Minibinder variants against a DUF1573 domain-containing protein

The surface this binder covers combines a short helix, its flanking loops and neighbouring strands of a DUF1573 domain-containing protein from a Chitinophagaceae bacterium. The binder has 87 residues and meets this surface with its third and fourth helices. All structures and binding changes here are computed predictions, not measurements.

Target sequence: MKKKYTIAIACIVFIIAACNNENKTKPQSLSELEKIAADTANFTQIQWIDSAKDFGTIKEGEVIEMKFKFKNIGTKPLFVLSVKAGCGCTSPDYSKEAIAPQQEGWVKGIFNSMNQKGMVNKNIQVTTNTSNKTISTLLFSGSVE

Starting binder: SKTLRFTRRLLRRVMRDEDGGQTLKDLKRTEKEVKDPEQKKIVKTAIRIWKKVSGLSPKQRRDRIMIFLALAIDLYEERDREAQANN

A model of the two together, with the target as the first chain:
Amino acid sequence: MKKKYTIAIACIVFIIAACNNENKTKPQSLSELEKIAADTANFTQIQWIDSAKDFGTIKEGEVIEMKFKFKNIGTKPLFVLSVKAGCGCTSPDYSKEAIAPQQEGWVKGIFNSMNQKGMVNKNIQVTTNTSNKTISTLLFSGSVE
Amino acid sequence: SKTLRFTRRLLRRVMRDEDGGQTLKDLKRTEKEVKDPEQKKIVKTAIRIWKKVSGLSPKQRRDRIMIFLALAIDLYEERDREAQANN
């Protein structure tokens, strides 16, 4: 039996909701997105440790992983809300758990160089609950022979 | 989908208003011009966000609109993927 909405509606199980990682509960409606964007109390600040990488020269067909690290330099939990790669050749991934104040998280790009000969300049766009930088652009570049 | 393309285009327009000085005016004009109910709902939601964060600077208010639109793009991309997977 699936835990029905009686559990989701039951206010007595706040502890269960608190144990759930908010990163794992994707917003499903415009109303939920509105609450995230309009929240003035729970935004924090982000500092990228690195935001641009040069992978040098690789041979066509190689698959490379590029990891970009950041730190939550504010006082509230940091959530990576969305990660979008600029092309289908890059598979994005990211820290799904809340990043506590002063802790580090990451965003990763897995680049498949098949059919990508030449100069590569690609980006990953990252959306976070951070007031100093709400959408960050991570860059990677190099050559594929 | 047409809603996804609309939302991407709107985000790009909001991003070009770097200081946020024209963001509300552009949203209100867009609301009047758009006929599609879902697209209109997106714009109305953006206007509500703008009003709710009136204590922030115009640039910060515009940044909140950008967050909303970016997350809406993710939402509609997921719905499009689910629709295609069921075909």

1. L71Y/A72N. Binder Leu71 rests against target Leu33, Ile36 and Leu81, while binder Ala72 grazes Leu30 and Leu33. The pair is expected to weaken binding greatly. No reliable complex emerges, so the new contacts are unknown. Larger, more polar side chains may suit this greasy patch poorly, but neither edit can be singled out.

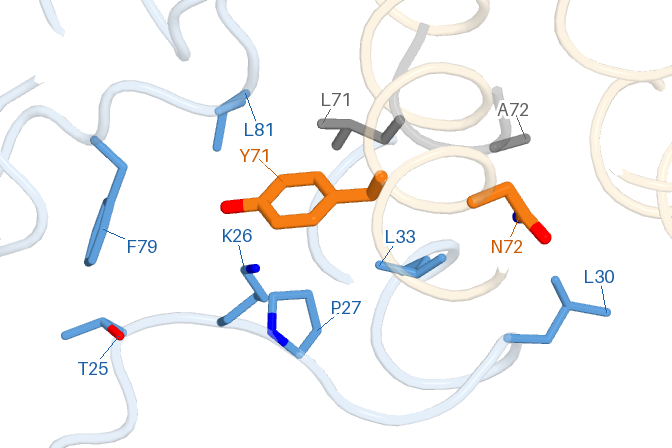
L71Y/A72N near target Leu30, Leu33 and Leu81, with old side chains gray, new ones orange and target residues blue. In every panel, a dashed line is a polar contact in that particular model; only those that persist from model to model count as bonds in the text.

2. A72G/D74E. Binder Ala72 brushes target Leu30 and Leu33, and binder Asp74 forms a salt bridge with target Lys84. The predicted verdict is an impaired binder. Gly72 skims only Leu33, and Glu74 trades the bridge for a hydrogen bond to target Ser82. The lost charge pair or glycine's poor helix propensity could be responsible.

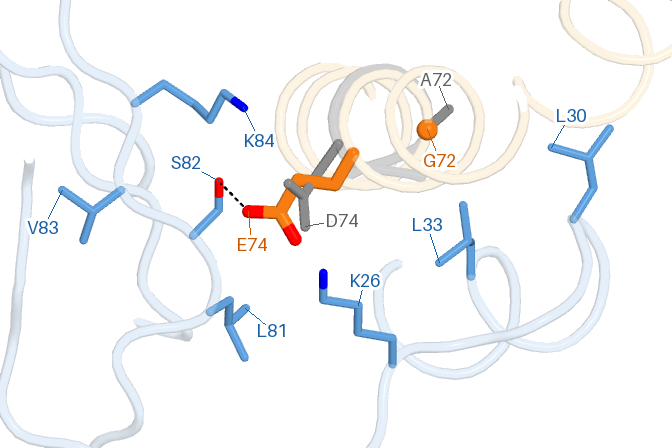
A72G/D74E near target Leu33, Ser82 and Lys84.

3. R64I. Binder Arg64 hydrogen-bonds to the backbone of target Ala37 and Asp39 and lies against Ala37 and Phe43. Swap in isoleucine and the binder is predicted to be much weaker. Ile64 touches target Ala37 and Thr40, but its side chain cannot donate hydrogen bonds, which probably explains the loss.

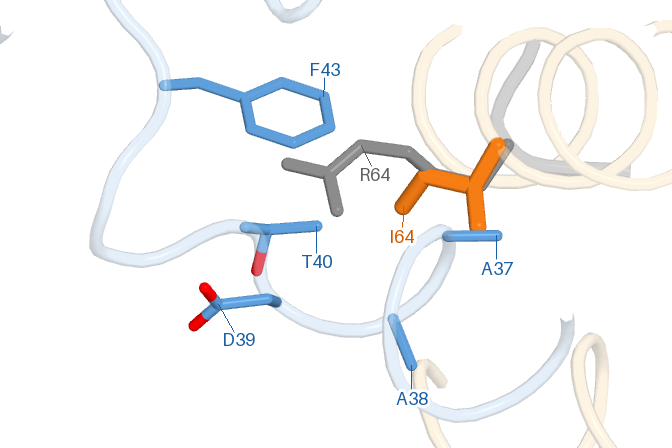
R64I near target Ala37, Asp39, Thr40 and Phe43.

4. V53D. Binder Val53 sits against target Ala38. After this edit, predicted affinity is far lower. Asp53 makes no lasting contact, and binder Lys52 loses its salt bridge to target Glu34. A carboxylate is probably costly beside alanine's methyl group, where it has no charged partner.

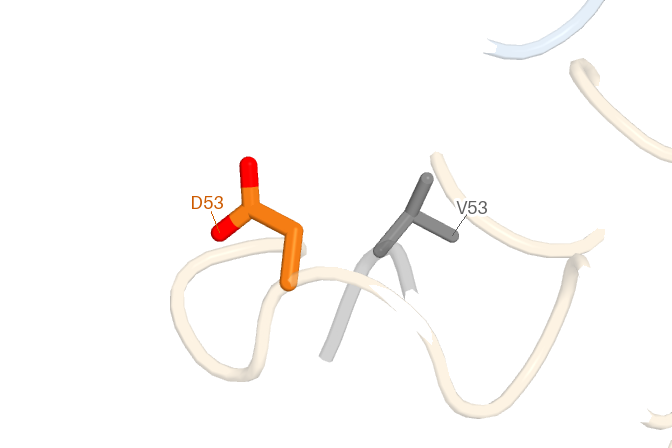
V53D with the old binder laid onto the new pose and no target residue close enough to draw.

5. L71S. Binder Leu71 spans target Leu33, Ile36 and Leu81. Serine is expected to weaken binding sharply. Ser71 reaches only Leu33, so a small polar residue likely leaves this hydrophobic patch underfilled.

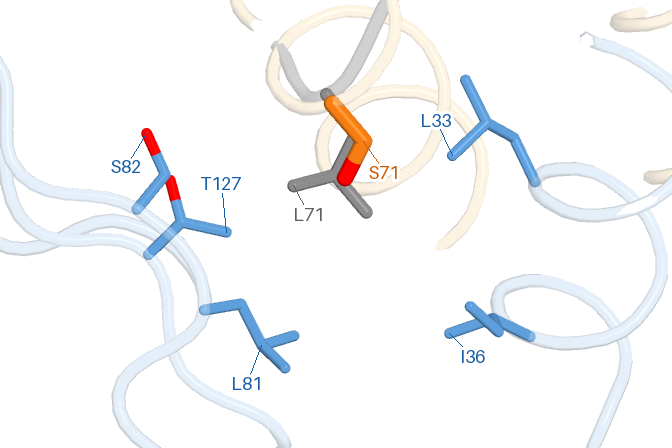
L71S near target Leu33, Ile36 and Leu81.

6. R64F. Binder Arg64 bonds to the target backbone at Ala37 and Asp39, beside Phe43. The computed verdict is a badly impaired binder. The model finds no trustworthy arrangement, so contacts cannot be read, though phenylalanine, like isoleucine, lacks side-chain hydrogen-bond donors.

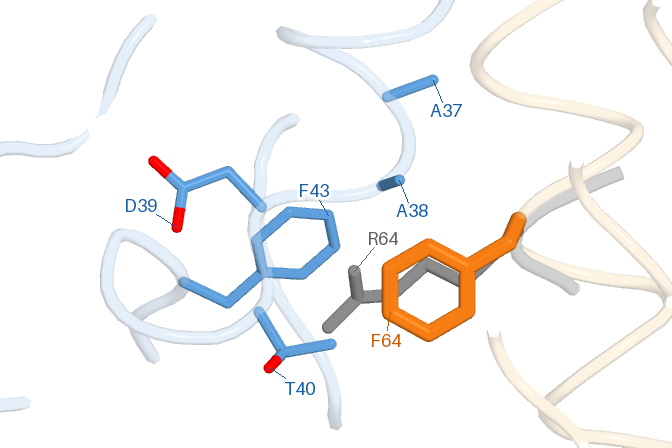
R64F near target Ala37, Asp39 and Phe43.

7. I73T. Binder Ile73, on the fourth helix, has no persistent contact with the target. With threonine in its place, the binder is predicted to be stronger, and this variant becomes the working design. Thr73 also stays clear of the target, so the contacts do not explain the gain.

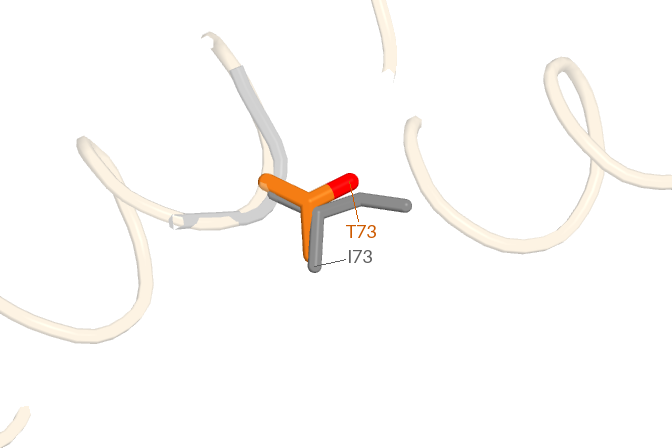
I73T, with no target residue close enough to draw.

8. I49L. Binder Ile49 lies against target Glu34, Ala37 and Ala38. After the edit, modelled affinity is much lower. Leu49 keeps the same partners, but binder Arg64 shifts toward target Thr40 and loses its bond to the Asp39 backbone. The contacts alone do not account for so large a drop.

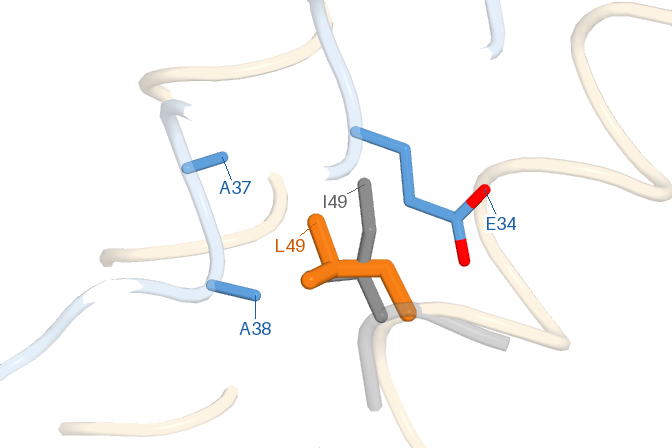
I49L near target Glu34, Ala37 and Ala38.

9. V53M. Binder Val53 touches target Ala38. Methionine is expected to weaken binding considerably. Met53 still meets Ala38, but binder Ile49 and Lys52 lose touch with it, suggesting that the longer side chain pushes the third helix out of position.

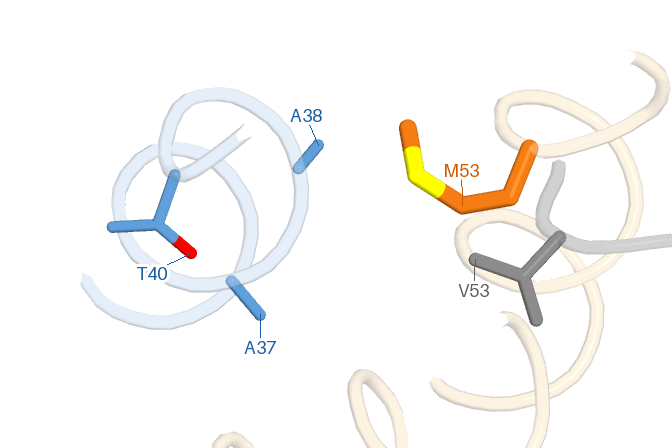
V53M near target Ala37, Ala38 and Thr40.

10. E38D/R64Q. Binder Glu38 grazes target Leu30, and binder Arg64 bonds to the backbone of target Ala37 and Asp39. The prediction is a severely impaired binder. Asp38 loses contact, while Gln64 rests on target Thr40 and Phe43 without the backbone bonds. Their loss fits the other Arg64 replacements, although E38D may contribute.

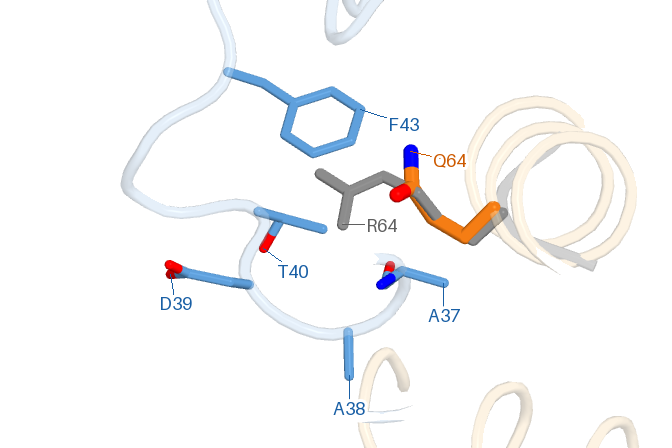
R64Q near target Ala37, Asp39, Thr40 and Phe43.

11. G21K/I67M. Binder Gly21 is in a loop without lasting target contact, and binder Ile67 nestles among target Ala37, Phe43, Thr127 and Thr134. Swap in both and the binder comes out stronger in the prediction, so both join the working design. Lys21 makes no stable contact and Met67 keeps isoleucine's partners. The contacts neither explain the gain nor show which edit supplies it.

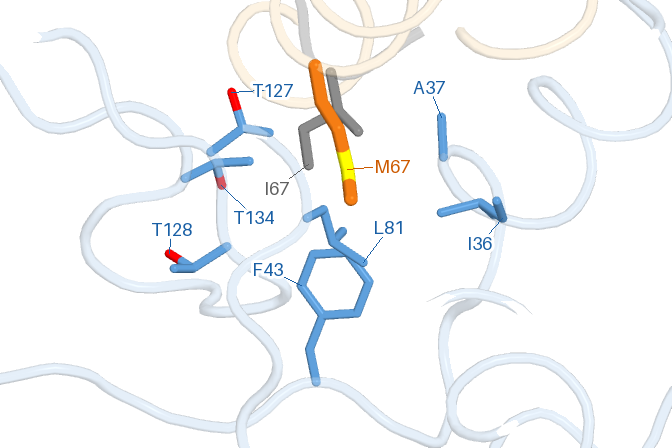
I67M near target Ala37, Phe43, Thr127 and Thr134.

12. V53T. Binder Val53 leans on target Ala38. After the edit, computed affinity is about the same, and valine stays. Thr53 preserves the contact. Threonine is uncharged and shaped like valine, which may be why it is tolerated where aspartate and methionine are not.

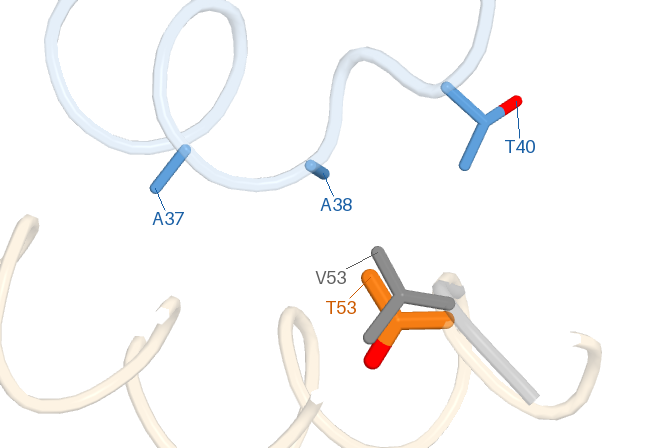
V53T near target Ala37, Ala38 and Thr40.

13. M67L/E77K. Binder Met67 contacts target Ala37, Phe43, Thr127 and Thr134, and binder Glu77 forms a salt bridge with target Lys84. Together the edits are expected to weaken binding. Leu67 keeps those partners and adds target Leu81, whereas Lys77 loses contact. The charge reversal near Lys84 is the likelier cause, though this variant does not isolate it.

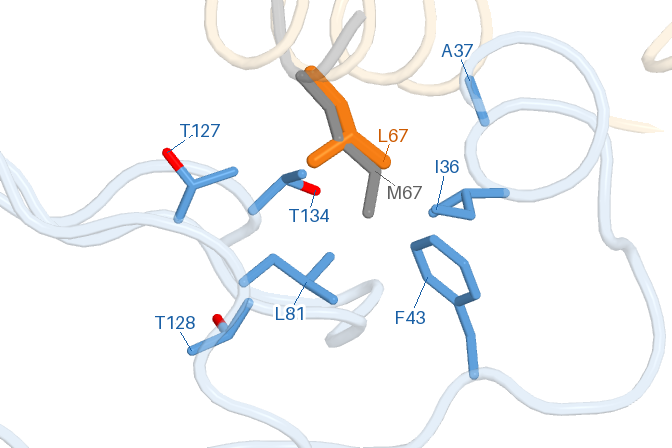
M67L near target Phe43, Leu81, Thr127 and Thr134.

14. A70V. Binder Ala70 just reaches target Thr127 and Ile135. The predicted verdict is an improved binder, and the edit enters the working design. Val70 also brushes target Ser82, Lys84 and Gln125. Binder Met67 now meets target Leu81, and binder Thr73 hydrogen-bonds to Lys84. The extra bulk may seat the fourth helix more snugly on the strands.

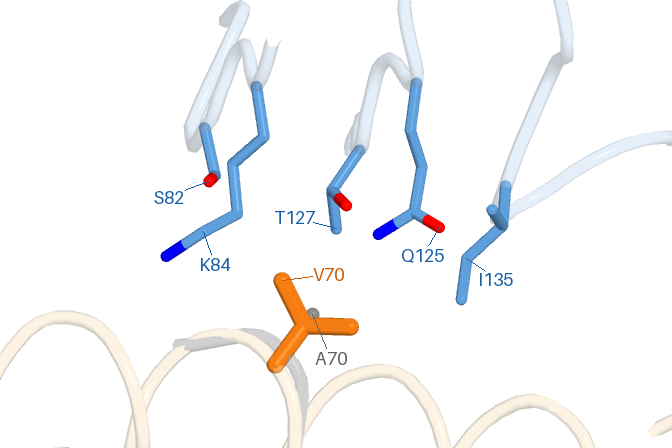
A70V near target Ser82, Lys84, Gln125, Thr127 and Ile135.

15. M67L. Binder Met67 now touches target Ala37, Phe43, Leu81, Thr127 and Thr134. Swap in leucine and the binder is predicted to bind much like the working design, which keeps methionine. Leu67 has the same partners, so either hydrophobic residue seems to fit. This further implicates E77K in variant 13, although Val70 was absent there.

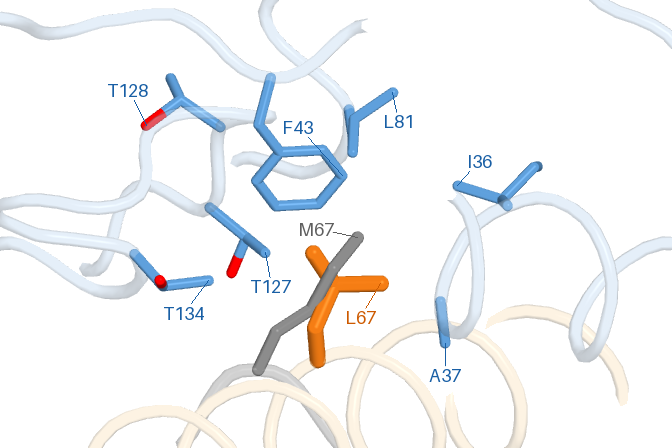
M67L near target Ala37, Phe43, Leu81 and Thr127.

16. T45A. Binder Thr45 lies against target Glu34. After the edit, predicted affinity is essentially unchanged, and threonine stays. Ala45 only skims Glu34, and binder Lys52 loses its salt bridge there while binder Phe68 gains a contact. Neither the threonine nor that bridge appears essential.

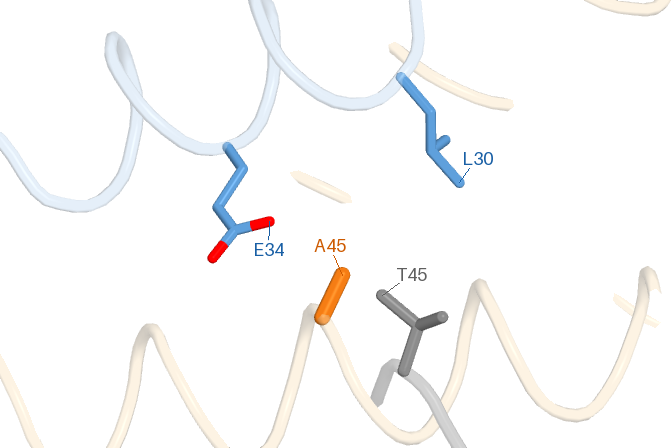
T45A near target Leu30 and Glu34.

17. I49L. Binder Ile49 still touches target Glu34, Ala37 and Ala38, now in a design carrying G21K/I67M/A70V as well. The edit is expected to leave binding about the same, and isoleucine stays. Leu49 keeps Ala37 and Ala38. Binder Arg64 again loses its bond to target Asp39, but this time hydrogen-bonds to Thr40. That bond or the intervening edits may soften the penalty seen in variant 8.

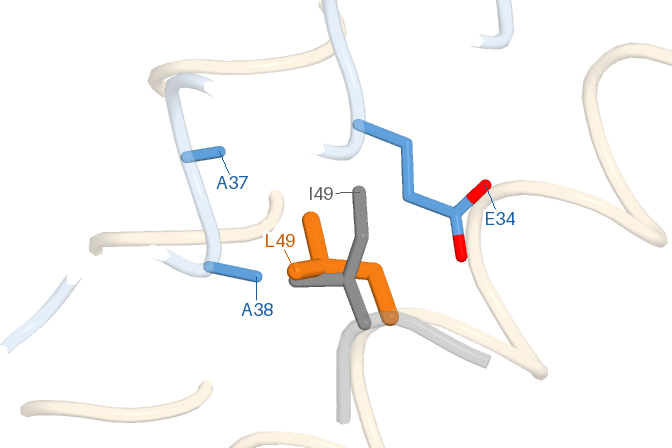
I49L near target Glu34, Ala37 and Ala38.

The best design overall is variant 14, carrying G21K/I67M/A70V/I73T. It has a confidently modelled interface and is predicted to bind far better than the starting binder.

Final binder: SKTLRFTRRLLRRVMRDEDGKQTLKDLKRTEKEVKDPEQKKIVKTAIRIWKKVSGLSPKQRRDRIMMFLVLATDLYEERDREAQANN

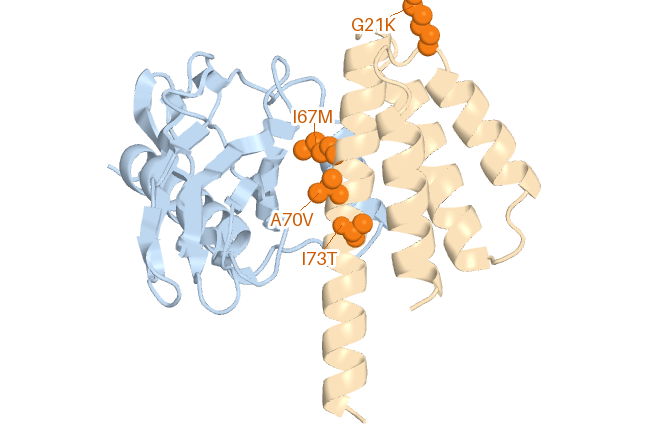
The whole final complex, with the target pale blue, the binder pale orange and side chains that differ from the start as orange spheres.

Against this target, the predictions favor arginine at binder position 64, bonding to the backbone of target Ala37 and Asp39, and leucine at 71, covering target Leu33 and Leu81. Binder position 67 suits methionine or leucine beside target Phe43 and Thr127. Valine is preferred to alanine at 70, and threonine to isoleucine at 73. Facing target Ala38, binder position 53 needs a compact, uncharged residue such as valine or threonine. Isoleucine is the safer choice at 49, while 45 tolerates alanine.

The predictions also favor keeping binder Asp74 and Glu77 opposite target Lys84, although that evidence comes from paired edits. The changes to avoid are replacing binder Arg64, shrinking binder Leu71 to a polar residue, putting an acidic or long side chain at 53 and, less certainly, placing a positive charge at 77.